# Side-chain substitutions in a minibinder against a DUF2867 protein

The target is a DUF2867 domain-containing protein from Phyllobacteriaceae.

Target sequence: MTVSVDTVPVRLPDPALEGADWADAYTAETARPFDTARLAAEAMVRAFPAWTKPLLLLRNLVVLPLGLKGANRLPRRDMVGIFPVVSETPARFVGGFDDRHLDFRVIVDLSPAGPERQRIKLTTMIRRHNIAGRVYLAAVMPFHRAIIRSALKRLMASA

Starting minibinder sequence: SPEELRLRIEMLFELAKVLDALEDEEDVDAFMEAGLFGTEADVERAFKKLKKKYPGISDEQLRRAFYYLQVLGRLVREAEAQ

Backbone model:
Amino acid sequence: MTVSVDTVPVRLPDPALEGADWADAYTAETARPFDTARLAAEAMVRAFPAWTKPLLLLRNLVVLPLGLKGANRLPRRDMVGIFPVVSETPARFVGGFDDRHLDFRVIVDLSPAGPERQRIKLTTMIRRHNIAGRVYLAAVMPFHRAIIRSALKRLMASA
Amino acid sequence: SPEELRLRIEMLFELAKVLDALEDEEDVDAFMEAGLFGTEADVERAFKKLKKKYPGISDEQLRRAFYYLQVLGRLVREAEAQ
Repeated sequence: MTVSVDTVPVRLPDPALEGADWADAYTAETARPFDTARLAAEAMVRAFPAWTKPLLLLRNLVVLPLGLKGANRLPRRDMVGIFPVVSETPARFVGGFDDRHLDFRVIVDLSPAGPERQRIKLTTMIRRHNIAGRVYLAAVMPFHRAIIRSALKRLMASA
Repeated sequence: SPEELRLRIEMLFELAKVLDALEDEEDVDAFMEAGLFGTEADVERAFKKLKKKYPGISDEQLRRAFYYLQVLGRLVREAEAQ
């Protein structure tokens, strides 16, 4: 069974992060719909490849000395993976956090794609506050793409 | 230290350049798994396969990227041992 992960444009502004100045989105379809967007987000995190963990370590080793927040500095609260939950409805999950250098959101949207079929859209939105935030995003963009595409492809293949 | 931070930033950018060039998820997996978790033999096999498929990535660039993945893999194993 061939799984297709497609990029799609993101229209800004969006209520998930009204000040966002950078975004990307990926979409795929499944014949095994998720009941809620939160369940889809949880399944996405479980689908992350094993090599994601070492990359997160490298990221943290860079961002902490630069004054960017690491995941370990967030208050304990409702989490999906490393993402604090911002809001959720059955059709939309929003996770993320705000930081001195950039604000970050991960959005999972579910929509119908025909009888017994569902479209999943994963959107990342970022507001960059300064030059450090812009440089950081440029450096991690290829990692972001690789992780999301792999996870979404794995999720669709197993679903 | 400032020297360590510079190295970590260099690792990030050099890995990102190679990842940006890889078109298929299977190639990303092969690159990452060989460098982070594999033996020297695994790295050599992955290097030859990727060079054949992506001749635009120079030998030096791909060698540096694999070296940085090996360094990162060692750092992870050391952190887990503590």

All structures and outcomes here are computed predictions, and none has been measured in the laboratory.

## 1. M32I

Met32, on binder helix 2, rests against the target's Trp51 and Leu55. With M32I, predicted binding regresses from that of the incumbent, the best design so far, which remains the starting sequence.

The mutant cannot be placed reliably on the target, so its contacts are unknown. Isoleucine branches near the backbone and may fit poorly where flexible methionine adapts.

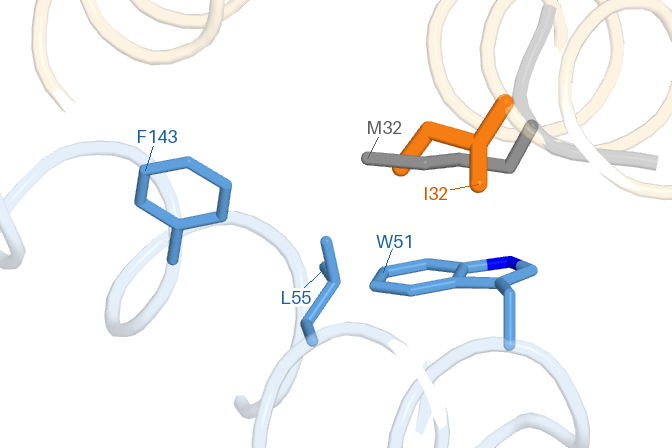
M32I beside target Trp51, Leu55 and Phe143, with the old side chain gray, the new one orange and target residues blue. Dashes in these pictures mark polar contacts in a single prediction; the text goes by what most predictions agree on, which may be fewer bonds.

## 2. L12A/A41E

Leu12, on binder helix 1, touches target Leu58, Val140 and Phe143, while Ala41 on binder helix 3 has no stable contact. For L12A/A41E, predicted affinity declines sharply, and the pair is dropped.

No dependable bound structure emerges. Alanine removes hydrophobic surface and glutamate adds a charge, but this mutant cannot separate their effects.

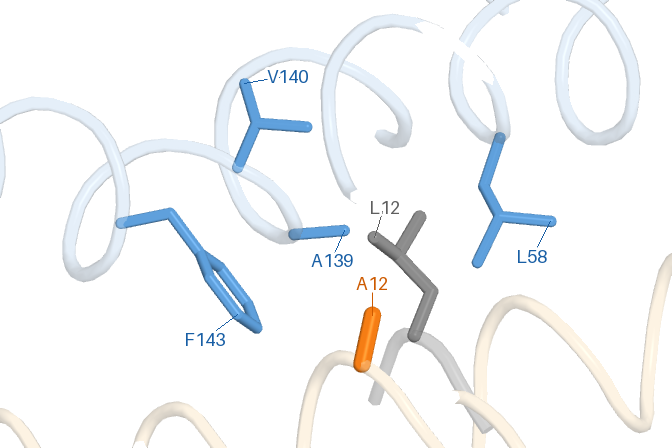
L12A with target Leu58, Ala139, Val140 and Phe143.

## 3. A16K/L72M

Binder Ala16, on helix 1, lies against target Pro142 and Phe143; binder Leu72, on helix 4, meets target Pro54 and Leu58. A16K/L72M leaves a much weaker predicted binder, so the incumbent stays.

The binding geometry is again uncertain. A long, charged lysine plausibly suits those nonpolar rings badly, although the methionine may contribute to the loss.

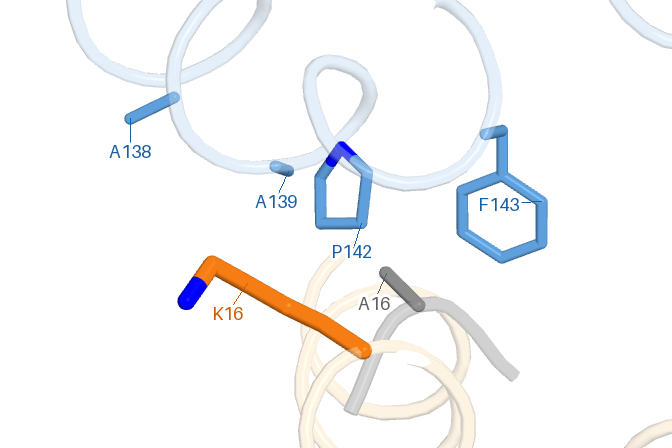
A16K with target Ala138, Ala139, Pro142 and Phe143.

## 4. E10D

E10D shortens Glu10, a residue on binder helix 1 with no lasting target contact. No net effect on computed binding follows, and Glu10 is retained.

Aspartate also stays clear of the target and carries the same charge, which probably explains the tolerance.

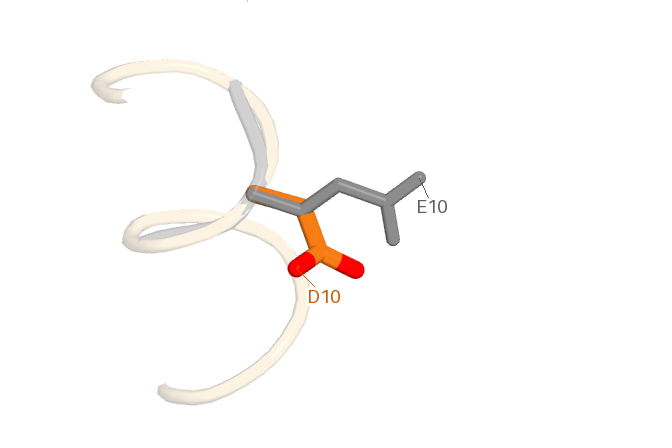
E10D, with no target residue near enough to show.

## 5. V76Y

Val76, on binder helix 4, contacts target Pro54 and Leu57. The predicted affinity of V76Y is far higher than the incumbent's, and this mutant takes its place.

Tyr76 keeps those partners and reaches target Lys53, while binder Leu72 picks up target Leu55. The aromatic ring likely covers more of this target helix than valine can. Although lysine has a charged tip, its hydrocarbon stem offers a useful packing surface.

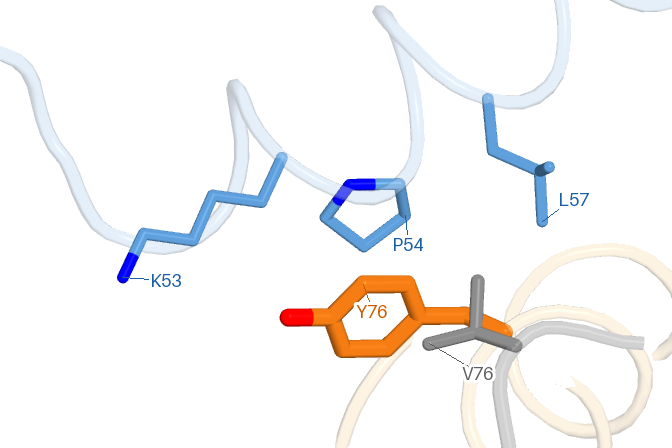
V76Y with target Lys53, Pro54 and Leu57.

## 6. Y76W

Y76W enlarges the binder ring that now covers target Lys53, Pro54 and Leu57. It is expected to make little difference to binding, so Tyr76 carries forward.

Tryptophan touches the same residues. The benefit at this position seems to come from a broad aromatic face, with no particular need for tyrosine's hydroxyl.

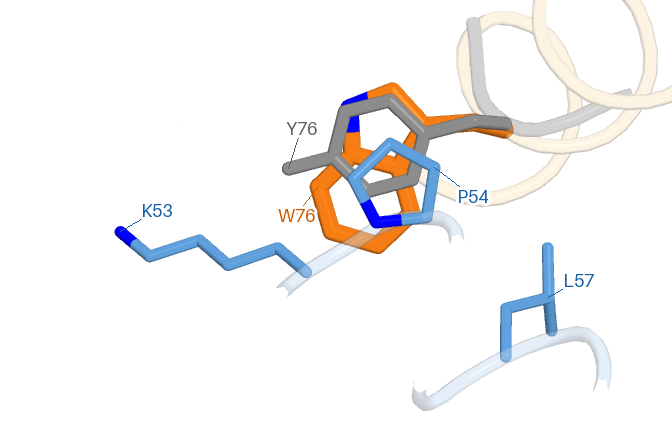
Y76W with target Lys53, Pro54 and Leu57.

## 7. R8W/A16W

On binder helix 1, Arg8 lies along target Leu61 and hydrogen-bonds to its backbone, while binder Ala16 faces target Pro142 and Phe143. R8W/A16W registers a large predicted regression and is discarded.

Both tryptophans keep these neighbours, but the hydrogen bond disappears. Binder Phe13 also loses target Ala139, and binder Leu72 loses target Leu55. Bulk at position 16 may wedge the surfaces apart, though its cost cannot be separated from that of removing arginine.

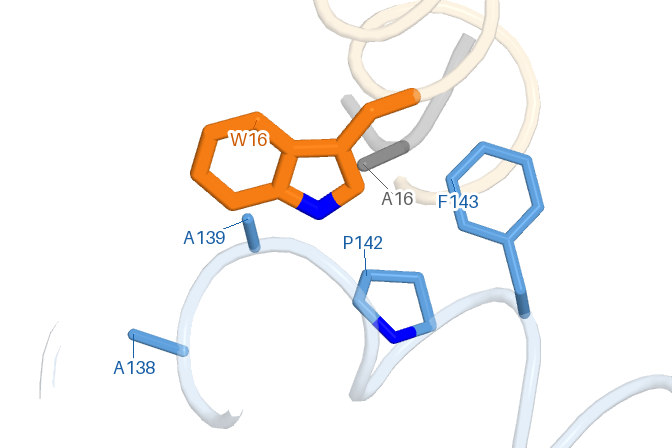
A16W with target Ala138, Ala139, Pro142 and Phe143.

## 8. M32W

Binder Met32 sits against target Trp51 and Leu55. For M32W, modelled affinity declines, and methionine stays.

Trp32 keeps both partners and adds target Phe143, while binder Leu72 parts from target Leu55. Since isoleucine also fares worse, this site seems to prefer a slender, adaptable chain over a branched or rigid one.

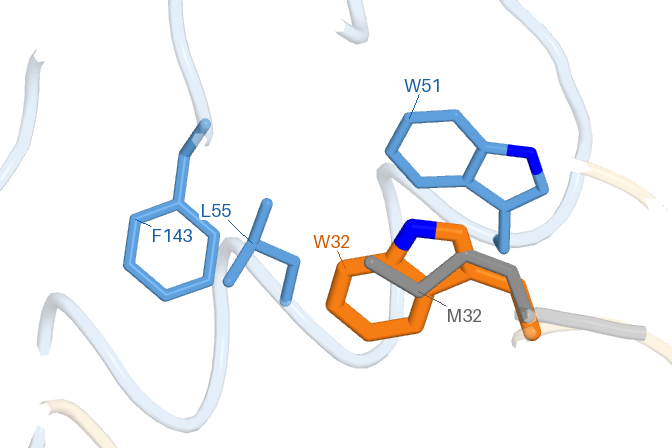
M32W with target Trp51, Leu55 and Phe143.

## 9. M11L/L75R

Met11 on binder helix 1 contacts target Leu58, and Leu75 on binder helix 4 only grazes target Leu57. M11L/L75R leaves the binder weaker in prediction and is not kept.

The new residues make much the same contacts, though binder Leu72 again loses target Leu55. These contacts do not clearly explain the decline or show which substitution causes it.

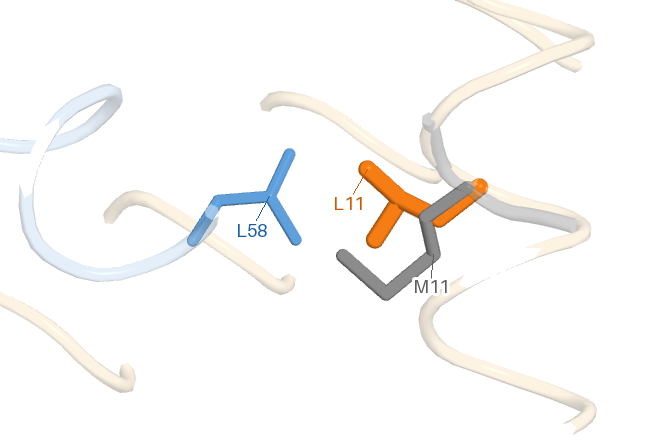
M11L with target Leu58.

## 10. A16M

A16M alone lengthens the small binder residue facing target Pro142 and Phe143. The computed consequence is impaired binding, so alanine remains.

Met16 additionally reaches target Ala139, while binder Leu72 loses target Leu55. Together with the lysine and tryptophan double mutants, this suggests that a small residue lets helix 1 sit close. Touching more of the target need not mean fitting it better.

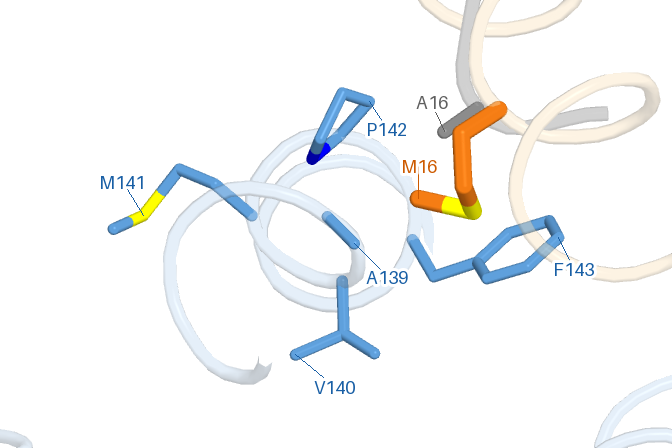
A16M with the target stretch from Ala139 to Phe143.

## 11. R8E/D29L

Binder Arg8 hydrogen-bonds to the backbone of target Leu61, and Asp29 on binder helix 2 hydrogen-bonds to target Trp51 and Ser150. Against the incumbent, R8E/D29L has far lower predicted affinity and is set aside.

Glu8 still touches target Leu61 and Leu29 brushes target Trp51, but those hydrogen bonds are gone. Binder Leu5 leaves target Pro65, binder Glu25 loses its salt bridge to target Arg149, and binder Phe13 gains target Val135. Lost polar pairing is a plausible cause, with neither substitution isolated.

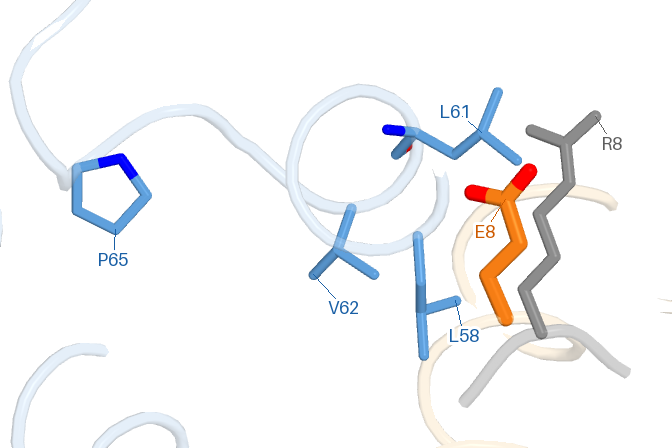
R8E with target Leu58, Leu61, Val62 and Pro65.

## 12. L12A

In the incumbent, binder Leu12 contacts target Leu58 and Phe143. On its own, L12A is predicted to make no appreciable difference, and leucine is retained.

Alanine scarcely reaches either partner. Binder Leu5 gains target Leu66, while binder Leu72 loses target Leu55, so that recurring loss is not necessarily costly. The drop in mutant 2 may therefore stem from A41E or the combination, although that mutant also lacks Tyr76.

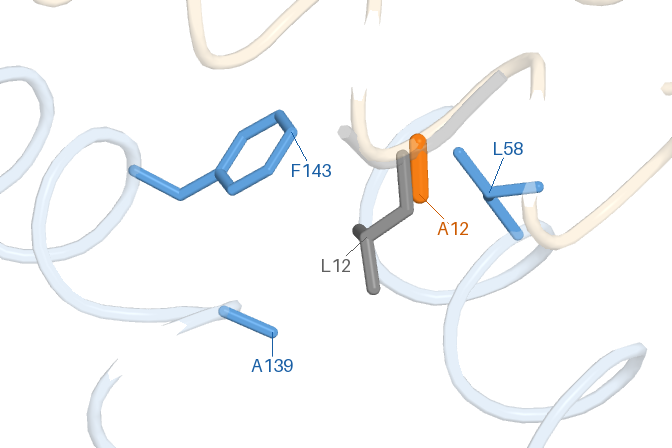
L12A with target Leu58, Ala139 and Phe143.

## 13. L19K

Leu19, on binder helix 1, nestles against target Phe143 and Ala146. L19K yields a far weaker modelled binder, and the incumbent stands.

Lys19 contacts target Pro142 and Phe143, and the surroundings rearrange. Binder Leu12, Ala16 and Glu25 lose packing against target Phe143, Pro142 and Arg149, respectively, while binder Arg8, Leu12 and Phe13 gain other contacts. The likely penalty is placing a charge on a nonpolar patch, where it gives up favourable contact with water.

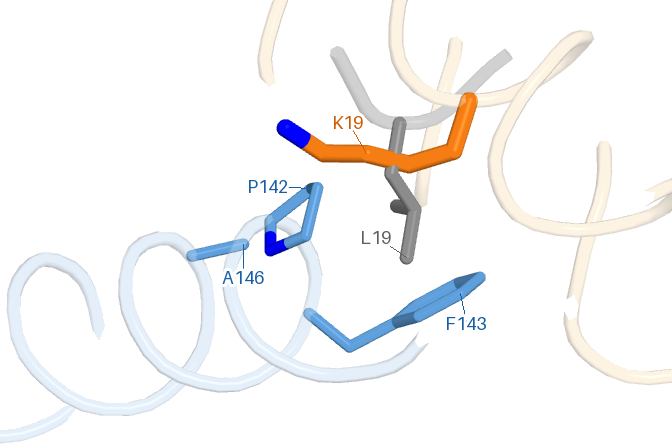
L19K with target Pro142, Phe143 and Ala146.

## 14. D29E

D29E extends binder Asp29, which hydrogen-bonds to target Trp51 and Ser150. Predicted binding shows no net change, and aspartate stays.

Glu29 keeps only the bond to target Trp51. A carboxylate that can accept a hydrogen bond from the indole NH appears sufficient here.

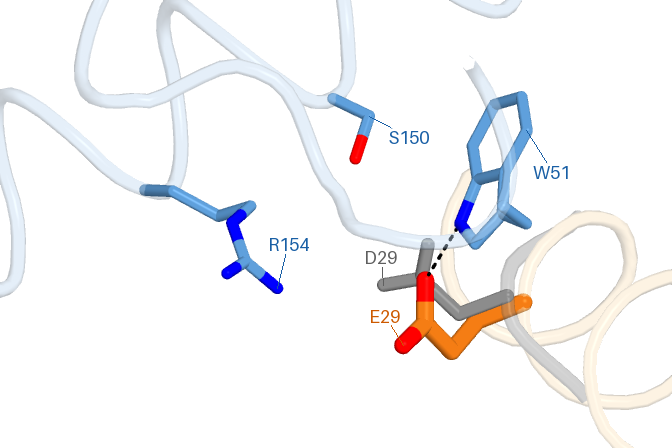
D29E with target Trp51, Ser150 and Arg154.

## 15. E4R/V28M

Glu4 on binder helix 1 has no persistent target contact, and Val28 on binder helix 2 touches target Trp51. Computed affinity is higher for E4R/V28M, which becomes the incumbent with Tyr76 still in place.

Met28 now lies against target Ala146, while Arg4 stays off the interface. Binder Arg8 gains target Leu58 but gives up its hydrogen bond to target Leu61. Methionine's reach may help, as may the charge reversal at position 4, but neither can be credited alone.

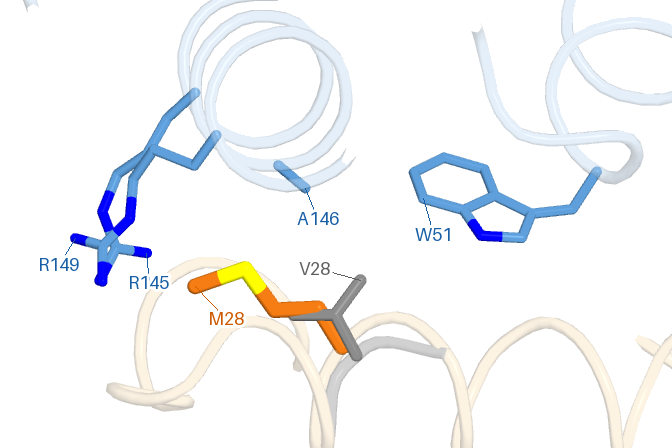
V28M with target Trp51, Arg145, Ala146 and Arg149.

## 16. L15H

Leu15, on binder helix 1, presses against target Phe143. L15H is expected to impair binding severely and is rejected.

Histidine still meets that ring. However, binder Arg8 loses target Leu58 and Leu61, and binder Ile9 loses target Val62, while binder Phe13 and Met32 gain target Ala138 and Phe143, respectively. A polar imidazole in this hydrophobic setting may shift how helix 1 sits.

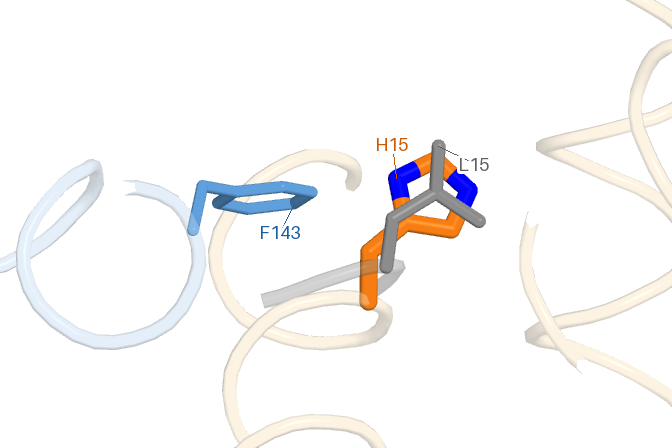
L15H with target Phe143.

## 17. L19V

Binder Leu19 now touches target Pro142, Phe143 and Ala146. L19V comes out level with the incumbent in predicted binding and is not adopted.

Valine keeps target Pro142 and Phe143. Elsewhere some packing is gained, including binder Met28 on target Trp51, and hydrogen bonds to target Arg145 and Ser150 are lost. Set beside L19K, this suggests that nonpolar character matters more here than length.

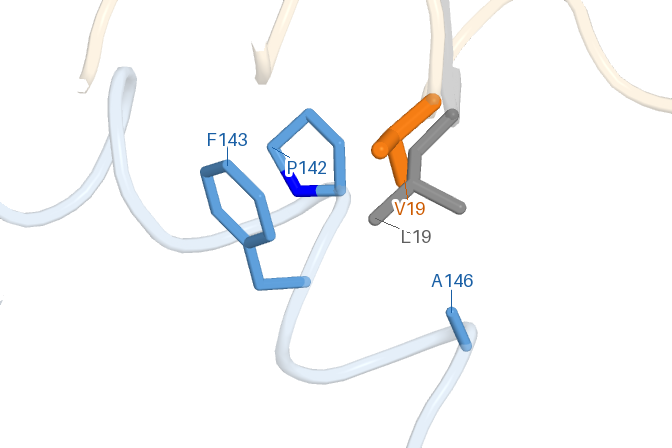
L19V with target Pro142, Phe143 and Ala146.

## 18. L7F

Leu7, on binder helix 1, makes no regular contact with the target. For L7F, predicted affinity holds steady, and the incumbent is kept.

Binder Met11 gains contact with target Leu58, but the new ring itself stays off the interface, which probably explains the neutral result.

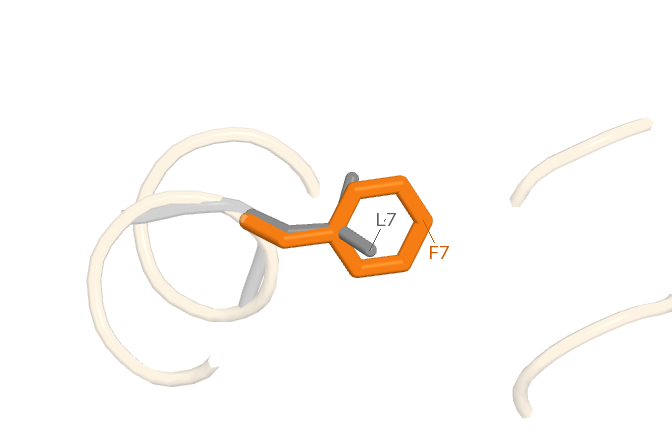
L7F, with no target residue close enough to draw.

## The overall best design

The best design carries E4R/V28M/V76Y and is predicted to bind far better than the start, with a confidently modelled interface.

Final sequence: SPERLRLRIEMLFELAKVLDALEDEEDMDAFMEAGLFGTEADVERAFKKLKKKYPGISDEQLRRAFYYLQVLGRLYREAEAQ

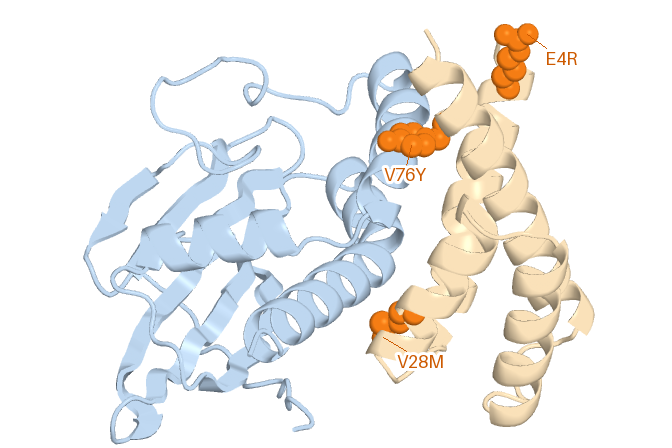
The final complex, with the target pale blue, the binder pale orange and side chains that differ from the start as orange spheres.

## What this target wants from a binder

The predictions favor a closely fitted hydrophobic face. The clearest gain comes from an aromatic residue, tyrosine or tryptophan, at binder position 76 over target Lys53, Pro54 and Leu57. Around target Phe143, they favor leucine at binder position 15, a small alanine at 16, and leucine or valine at 19, while position 12 tolerates alanine in the Tyr76 background. Flexible binder Met32 suits target Trp51 and Leu55. Binder Met28 against target Ala146 is supported only together with binder Arg4.

Polar contacts border this face. Either acidic residue serves at binder position 29 beside target Trp51, and the best design retains salt bridges from binder Glu25 and Glu26 to the target's basic patch of Arg149 and Lys153.

The predictions argue against bulk at binder position 16, histidine at 15, lysine at 19, and branched or bulky replacements at 32. The conservative substitutions at positions 7 and 10, away from the interface, offer no predicted gain.